# Mutational analysis of a nanobody designed against a RelE/ParE family toxin

A lone tryptophan, set in a strand near the N-terminus, is the only aromatic residue in the site examined here. Most of the remaining site is helical and mixes charged side chains with alanines and leucines. The target is a type II toxin-antitoxin system RelE/ParE family toxin from Chromatiaceae, and the binder is a 113-residue nanobody (VHH).

Target sequence: MRVHWHPSARDEADLAAAFYQRQREGLGRRFLDSLDDAVARASARPGIYPTLAPGIRKCRLKTFPYALVFRGEREIQILAVMHARRTPDYWRNRA

Starting nanobody: QVQLVESGGGLVQPGRSLRLSCAASGYDSTLFFAAWYRQAPGKQRELVASIFRNGFTEYADSVKGRFTISRDNGKNTVYLQMNSLKPEDTAVYYCNVGSSKYWGQGTQVTVSS

A model of the two together, with the target as the first chain:
């Protein structure tokens, strides 16, 4: 399964990881581990995740208040690494 | 898959400098995070410095002002410049890139008269 990252989604992931690392040693890495897990789950079974828009789905991270916003089935495009408190459609112009 | 190679360790006198390198291959997500850890005999591995893709850096209090972490994304390489070395800096230094599961074999730094 190929995974592609919108540049803004990569920036969001990097900023989130840096934010958590400032809170406590090791926490930024734990965020990245949780993110890797979410990417793996979305890639393995994309169709089981709830739809945010036609063709676009959300997969929550397990231990952090973030979700992957992604599209595709055979190739997964990560559109956003979205904090739970963000407006849920701010990534729409990335699609 | 992912390979990490640390280098630059050695035996030096107090007050001298060393530059450690960690070359990473086979891993695109190394662009998110890189860090140097160290482990002295009988002690737990501790964070020394970290650098994120957006340029944020963090340092252990014991090395602030003496050590500088940097990265060369074109070479997929992370550096640790260690100035004003002290005997207390003696340890095996490990790099860690990407997620927490990728580590190198380590490079020995010994600071001794």
């Amino acid at each position: 399964m190929r995974v592609h990252w919108h540049p803004s989604a990569r920036d969001e992931a990097d900023l989130a990881a840096a934010f958590y690392q400032r809170q406590r040693e090791g926490l930024g890495r734990r965020f990245l581990d949780s993110l890797d897990d979410a990417v793996a789950r979305a890639s393995a079974r994309p169709g089981i995740y709830p739809t945010l828009a036609p063709g676009i789905r959300k997969c929550r991270l397990k231990t952090f208040p973030y979700a992957l916003v992604f599209r595709g089935e055979r190739e997964i495009q990560i559109l956003a690494v979205m904090h739970a408190r963000r407006t849920p459609d701010y990534w729409r112009n990335r699609a | 898959q992912v390979q990490l190679v640390e280098s630059g360790g050695g035996l030096v006198q107090p007050g001298r400098s060393l530059r450690l390198s960690c070359a990473a291959s086979g891993y695109d997500s190394t662009l998110f995070f890189a860090a140097w850890y160290r482990q002295a005999p009988g002690k737990q591995r501790e964070l020394v410095a970290s650098i994120f893709r957006n340029g944020f850096t963090e340092y252990a209090d014991s090395v602030k002002g003496r050590f500088t972490i940097s990265r060369d994304n074109g070479k997929n390489t992370v550096y640790l410049q260690m100035n004003s070395l002290k005997p207390e800096d003696t340890a095996v230094y490990y790099c860690n890139v990407g997620s927490s599961k990728y580590w190198g074999q380590g490079t020995q730094v010994t600071v001794s008269s």

All structures and binding outcomes were computed, and none was measured. Residues are numbered sequentially along each chain, without antibody-specific numbering. Each variant was made by mutating the running best and was compared with it. The first running best was the starting nanobody, which could not be placed on the target with confidence.

## The CDR2 and CDR3 loops

Our model suggested that F56L with S99V had little effect on recognition of the target. Binder L56 in CDR2 grazed target A18 and R22, while binder V99 in CDR3 rested against target D36. Such contacts offer an aliphatic side chain little nonpolar surface, which may explain the lack of gain. Neither mutation was kept.

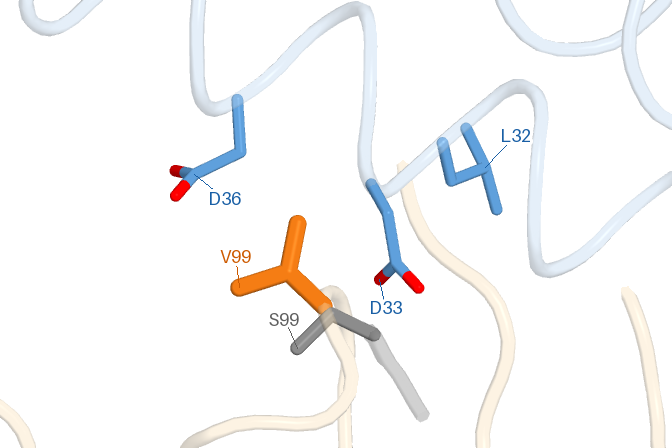
S99V is shown with target L32, D33 and D36, with the old side chain gray, the new one orange and target residues blue, as in all close-ups. In every panel, a dashed line is a polar contact in that particular model; the text follows the consensus of the predictions, so the two can differ.

The S100K variant was predicted to bind about as well as the running best. The CDR3 lysine only brushed target R29 and D33. Their opposite charges may have left little net attraction, and serine was retained.

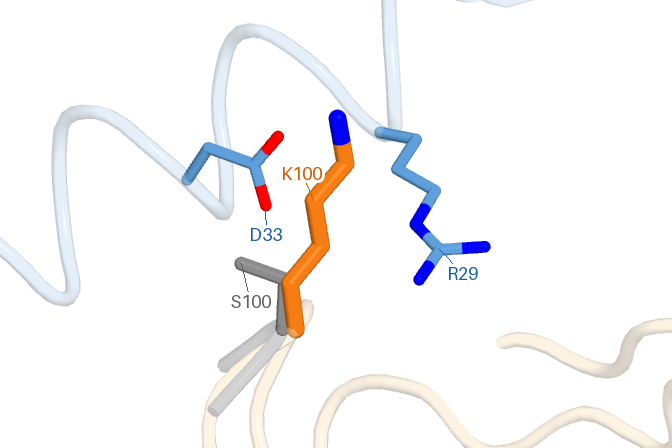
S100K is shown with target R29 and D33, the old binder overlaid on the new pose.

The N54Y mutant was expected to bind much as the running best did. Replacing a small CDR2 amide with an aromatic ring left the placement uncertain, and the mutation was not adopted.

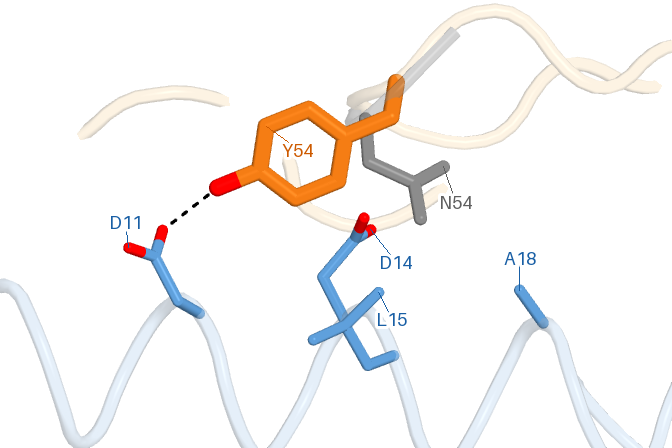
N54Y is shown with target D11, D14, L15 and A18.

## Aromatic positions and surrounding loop residues

Our model suggested that F33T hindered recognition of the target. This CDR1 mutation exchanged a broad ring for a short, polar, β-branched side chain. Lost packing surface was a possible cause, although neither complex was reliable enough to show it.

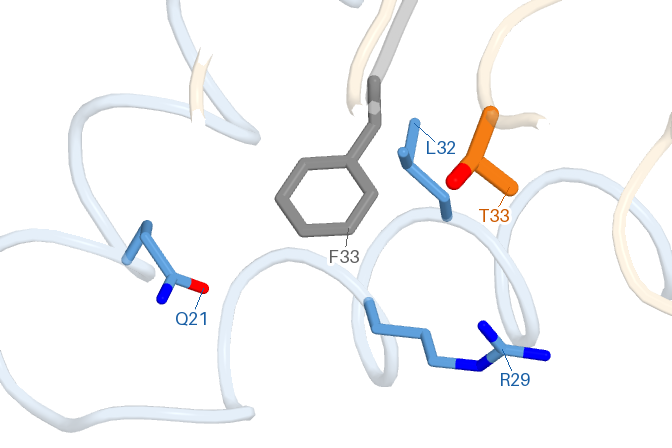
F33T is shown with target Q21, R29 and L32.

The F52R variant was predicted to bind less well. A flexible, charged side chain replaced a rigid hydrophobic one in CDR2. No dependable binding mode emerged, so the decline could not be traced to a contact, and F52 stayed.

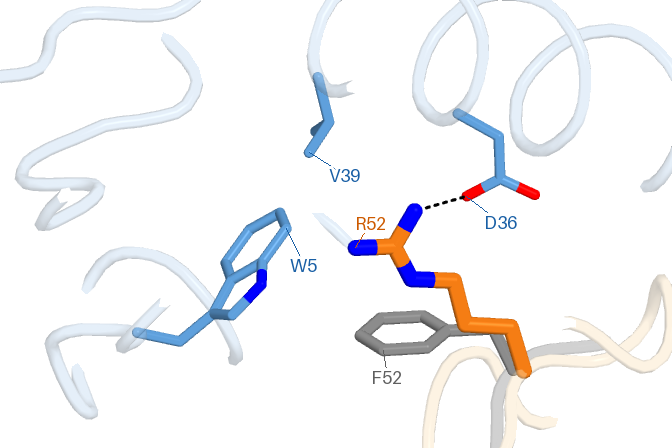
F52R is shown with target W5, D36 and V39, the old binder overlaid on the new pose.

The L31E/R53Y mutant was expected to bind less avidly than the running best. The pair added a negative charge to CDR1 and removed a positive one from CDR2. That shift might suit an aspartate-rich site poorly, but the orientation remained unresolved and the two effects could not be separated.

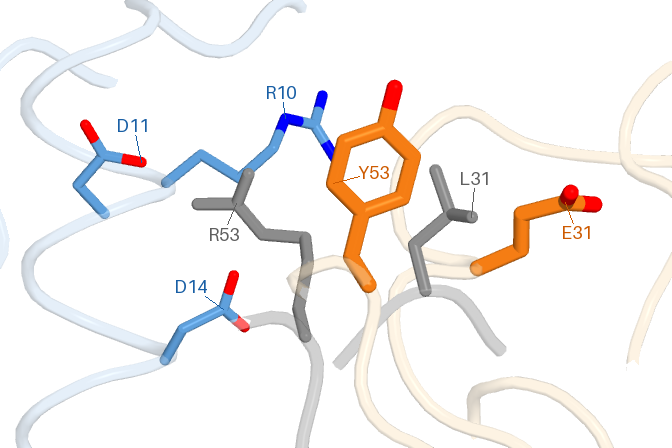
R53Y and L31E are shown with target R10, D11 and D14.

According to our model, N96W impaired recognition of the target. It put a bulky indole in place of a small hydrogen-bonding group at the base of CDR3. No trustworthy contacts were available to explain the result.

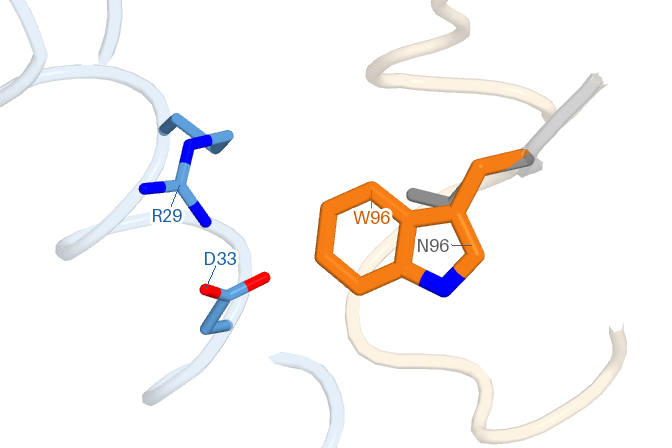
N96W is shown with target R29 and D33, the old binder overlaid on the new pose.

The S99E variant was computed to bind more weakly. Valine at this CDR3 position had been tolerated alongside F56L and had lain against target D36. A glutamate there might be repelled, although this variant had no secure placement to confirm it.

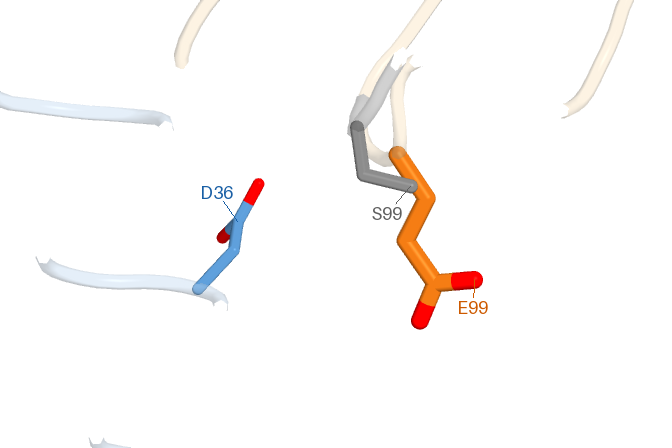
S99E is shown with target D36, the old binder overlaid on the new pose.

The F33D mutant was expected to hold the target less tightly than the running best. Its position on the target was again uncertain. Threonine and aspartate had now both scored below phenylalanine here, suggesting that loss of the ring mattered more than charge alone.

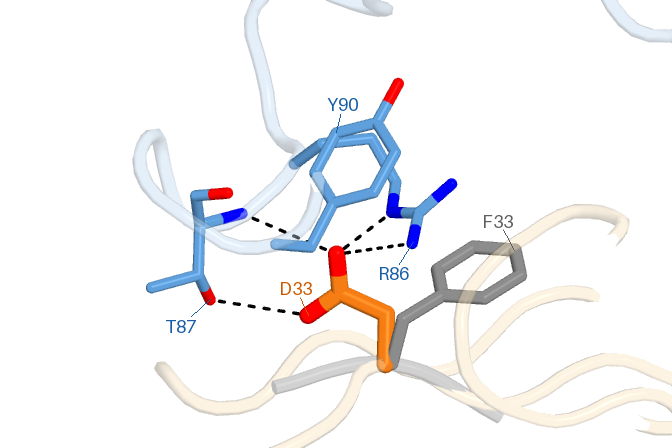
F33D is shown with target R86, T87 and Y90, the old binder overlaid on the new pose.

Our model suggested that F52Y with G98L weakened recognition of the target. One mutation added a hydroxyl to the CDR2 ring, and the other replaced a flexible CDR3 glycine with a bulky residue. Without a reliable complex, neither could be singled out, and both were discarded.

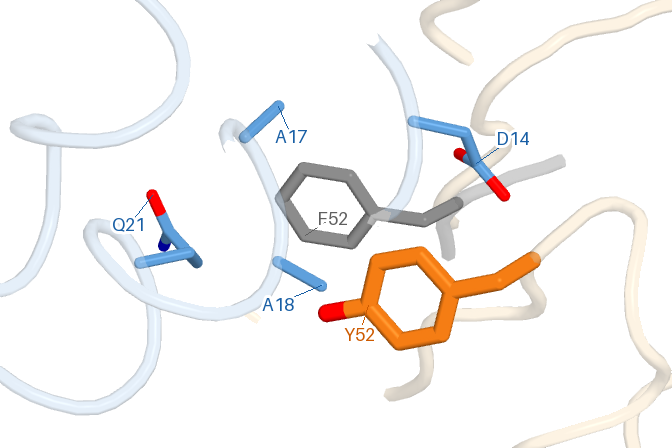
F52Y is shown with target D14, A17, A18 and Q21.

The F33Y variant was predicted to bind better and became the running best. The nanobody now adopted a defined pose, with binder Y33 lying against target R29 and L32. Tyrosine preserves the ring that threonine and aspartate lacked, and its hydroxyl may suit a spot where a leucine borders charged residues. The hydroxyl had no evident hydrogen-bond partner on the target, however, so the contacts only partly explained its advantage over phenylalanine.

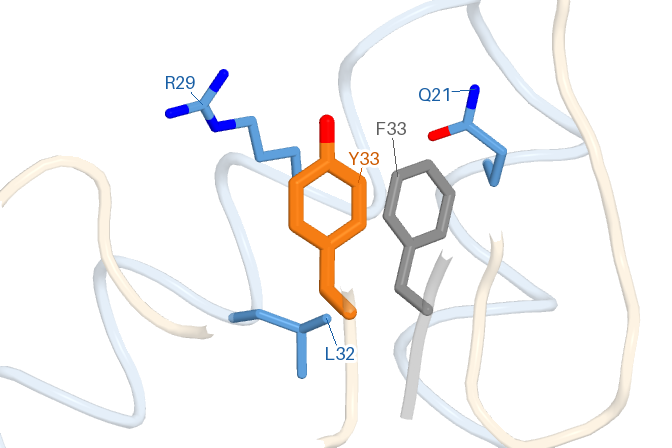
F33Y is shown with target Q21, R29 and L32.

## The helical face of the target

The R53S mutant was expected to bind less avidly than the running best, which now carried F33Y. Binder R53 in CDR2 had lain against target R10 and D14, forming a salt bridge with D14. With serine, the pose was no longer well defined. The salt bridge and long side chain apparently outweighed any repulsion from target R10, consistent with the earlier decline for L31E/R53Y.

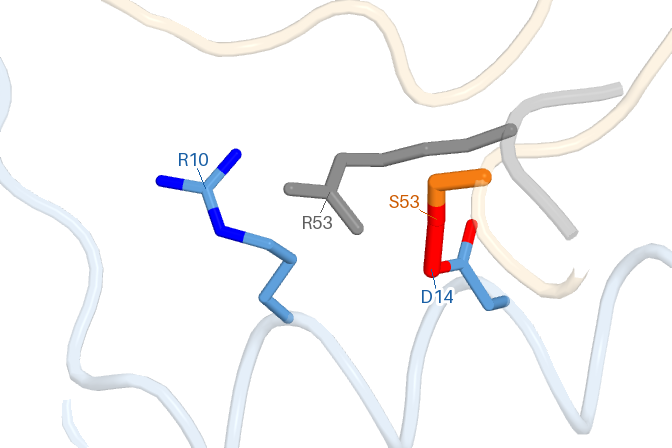
R53S is shown with target R10 and D14.

Our model suggested that F32V with S100Q severely hindered recognition of the target. Binder F32 in CDR1 had nestled among target W5, R10, A13, D14 and L32, and binder S100 had made a backbone-mediated hydrogen bond to target D33. The variant had no reliable placement. Valine was probably too small to span the surface covered by the ring, though S100Q may have contributed.

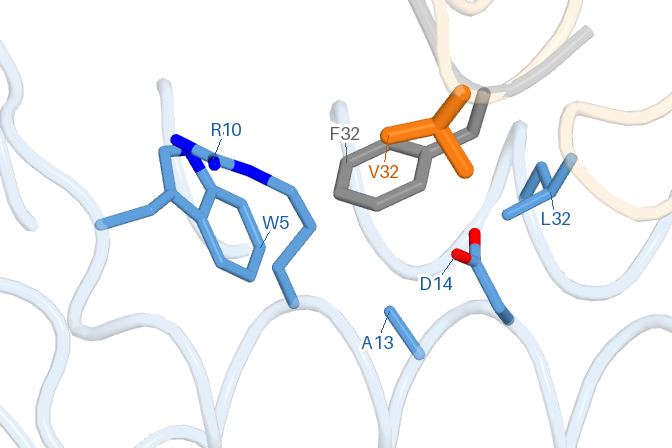
F32V is shown with target W5, R10, A13, D14 and L32.

The Y33S/F52I variant was predicted to bind worse. Binder Y33 had covered target R29 and L32, while binder F52 had covered target A17, Q21, G28 and L32. Alanine and glycine leave room for a flat ring to approach a helix closely. Removing both rings around target L32 plausibly cost the nanobody its defined pose, but the share of each was unknown.

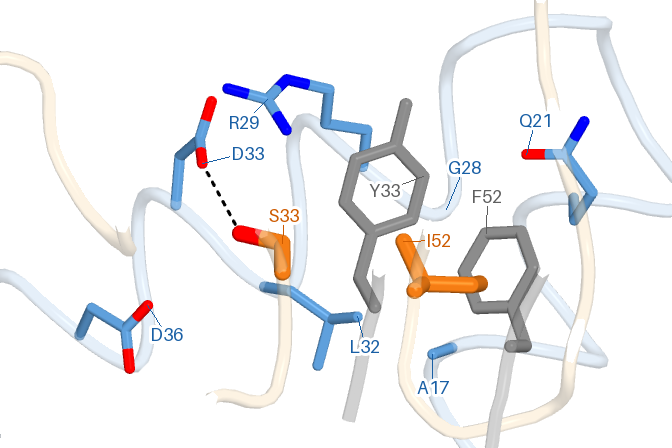
F52I and Y33S are shown with target A17, Q21, G28, R29, L32, D33 and D36.

The N54D/E58S mutant was expected to bind less tightly than the running best. In CDR2, binder N54 had only skimmed target D14 and A18, whereas binder E58 had packed against and hydrogen-bonded to target Q21, despite the like charge of target E25 nearby. The variant could not be positioned with confidence. Serine may have been too short to reach Q21, or the new aspartate may have been repelled by D14.

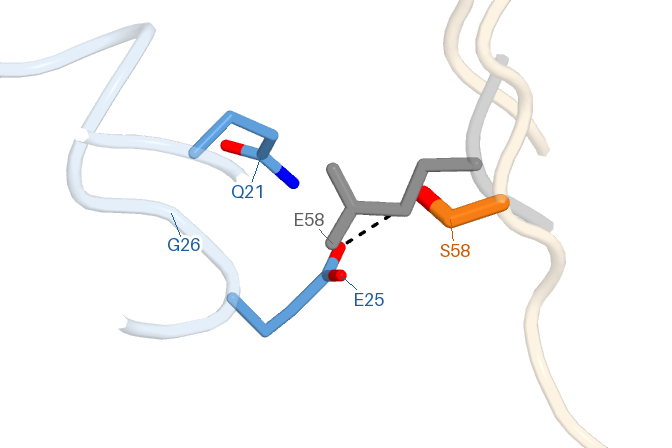
E58S is shown with target Q21, E25 and G26.

In our model, F32T with N96E sharply reduced recognition of the target. The pair removed the ring that had sat among target W5, R10, A13, D14 and L32, along with the binder asparagine that had hydrogen-bonded to target R29. No dependable pose remained. Both variants that shortened binder F32 thus showed large predicted losses, implicating the ring, although each carried a second mutation.

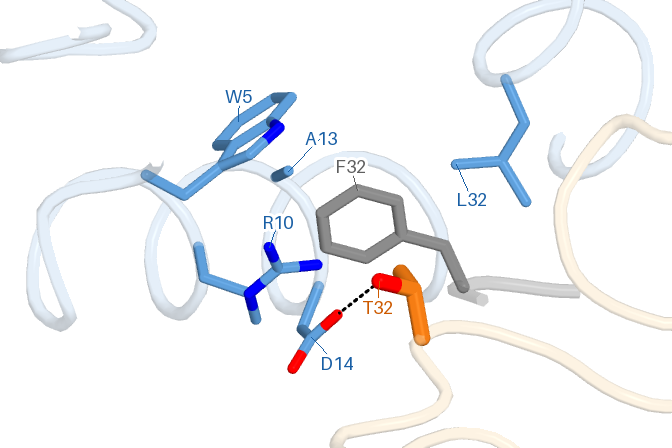
F32T is shown with target W5, R10, A13, D14 and L32.

The F52T/F56L variant was computed to bind more weakly, and its orientation was uncertain. Both original CDR2 rings had touched target Q21, with binder F52 also reaching target A17, G28 and L32. F56L had been tolerated with S99V in the starting nanobody, whereas every variant altering F52 had fared worse. F52T was therefore the likelier cause, though it was not tested alone.

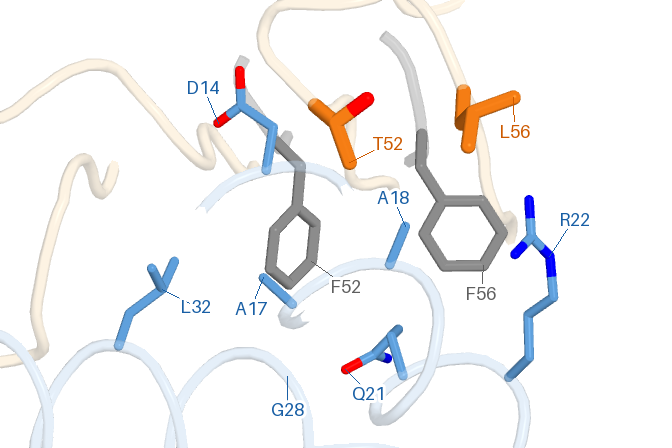
F52T and F56L are shown with target D14, A17, A18, Q21, R22, G28 and L32.

## The margins of the site

The A34M/F56I mutant was expected to bind far more avidly and became the running best. In CDR2, binder F56 had leaned on target Q21, whereas I56 met target A18, a small nonpolar partner suited to an aliphatic side chain. Binder position 34 in CDR1 made no persistent target contact as either alanine or methionine, so any effect there was presumably indirect.

Contacts also shifted elsewhere. Binder T30 gained packing against target R10, binder F32 reached target L35, and binder Y33 formed a hydrogen bond to target D33. Binder Y37 lost its packing and hydrogen bond with target R29, and binder R53 no longer packed against target D14, although their salt bridge persisted. These changes suggested that CDR1 had settled more closely onto the target, but neither mutation could be credited alone.

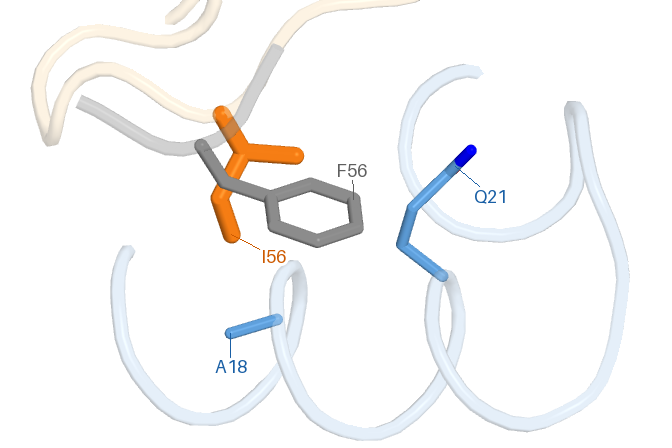
F56I is shown with target A18 and Q21.

Our model suggested that D28N with E58T hindered recognition of the target, and the pair was not kept. In CDR1, binder D28 had made a backbone-to-backbone hydrogen bond with target V3, whereas N28 bonded to the backbone of target M1. Binder T58 retained a hydrogen bond to target Q21 and packing against target E25. It lacked the glutamate's salt bridge to target R29 and its hydrogen bond to the backbone of target G26.

Binder Y37 and N96 now hydrogen-bonded to target R29, and binder R53 again packed against target D14, but binder Y33 lost contact with target D33. Together with N54D/E58S, the result suggested that position 58 benefits from a long acidic side chain, although neither variant isolated it.

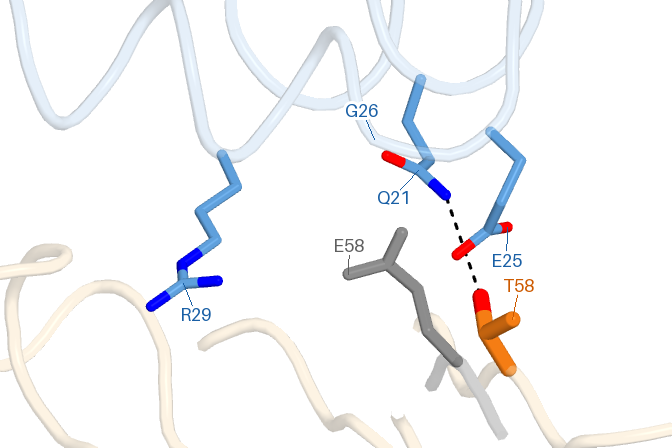
E58T is shown with target Q21, E25, G26 and R29.

## The interface as a whole

The best design overall carried F33Y, A34M and F56I. Its interface was modelled with confidence, and it was predicted to bind far better than the starting nanobody.

Final nanobody: QVQLVESGGGLVQPGRSLRLSCAASGYDSTLFYMAWYRQAPGKQRELVASIFRNGITEYADSVKGRFTISRDNGKNTVYLQMNSLKPEDTAVYYCNVGSSKYWGQGTQVTVSS

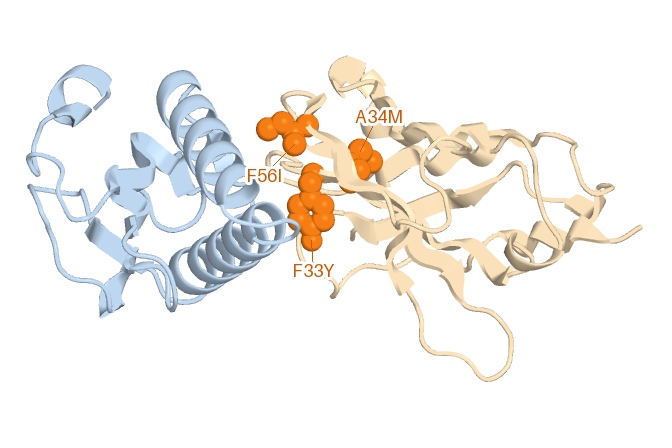
The final complex is shown with the target pale blue, the binder pale orange and the side chains that differ from the start as orange spheres.

The predictions favored three aromatic binder residues gathered around target L32. F32 filled the surface between target W5 and the helices, F52 lay over target A17 and G28, and Y33 covered target R29 while hydrogen-bonding to target D33. Tyrosine was preferred at position 33, whereas phenylalanine was never bettered at 32 or 52.

Around these rings, the predictions favored long charged side chains, with binder R53 paired to target D14 and binder E58 to target R29. Isoleucine at binder position 56, facing target A18, was favored in combination with methionine at 34. CDR1 completed the modelled interface through hydrogen bonds from binder Y27 to target D36, binder S29 to target W5, and the backbone of binder D28 to that of target V3. Binder T30 added packing against target W5 and R10.

No CDR3 variant brought a predicted gain, and tryptophan at 96 and glutamate at 99 were each disfavored. Above all, the predictions argued against replacing the three central rings with small or charged residues, or shortening the side chains that formed the salt bridges.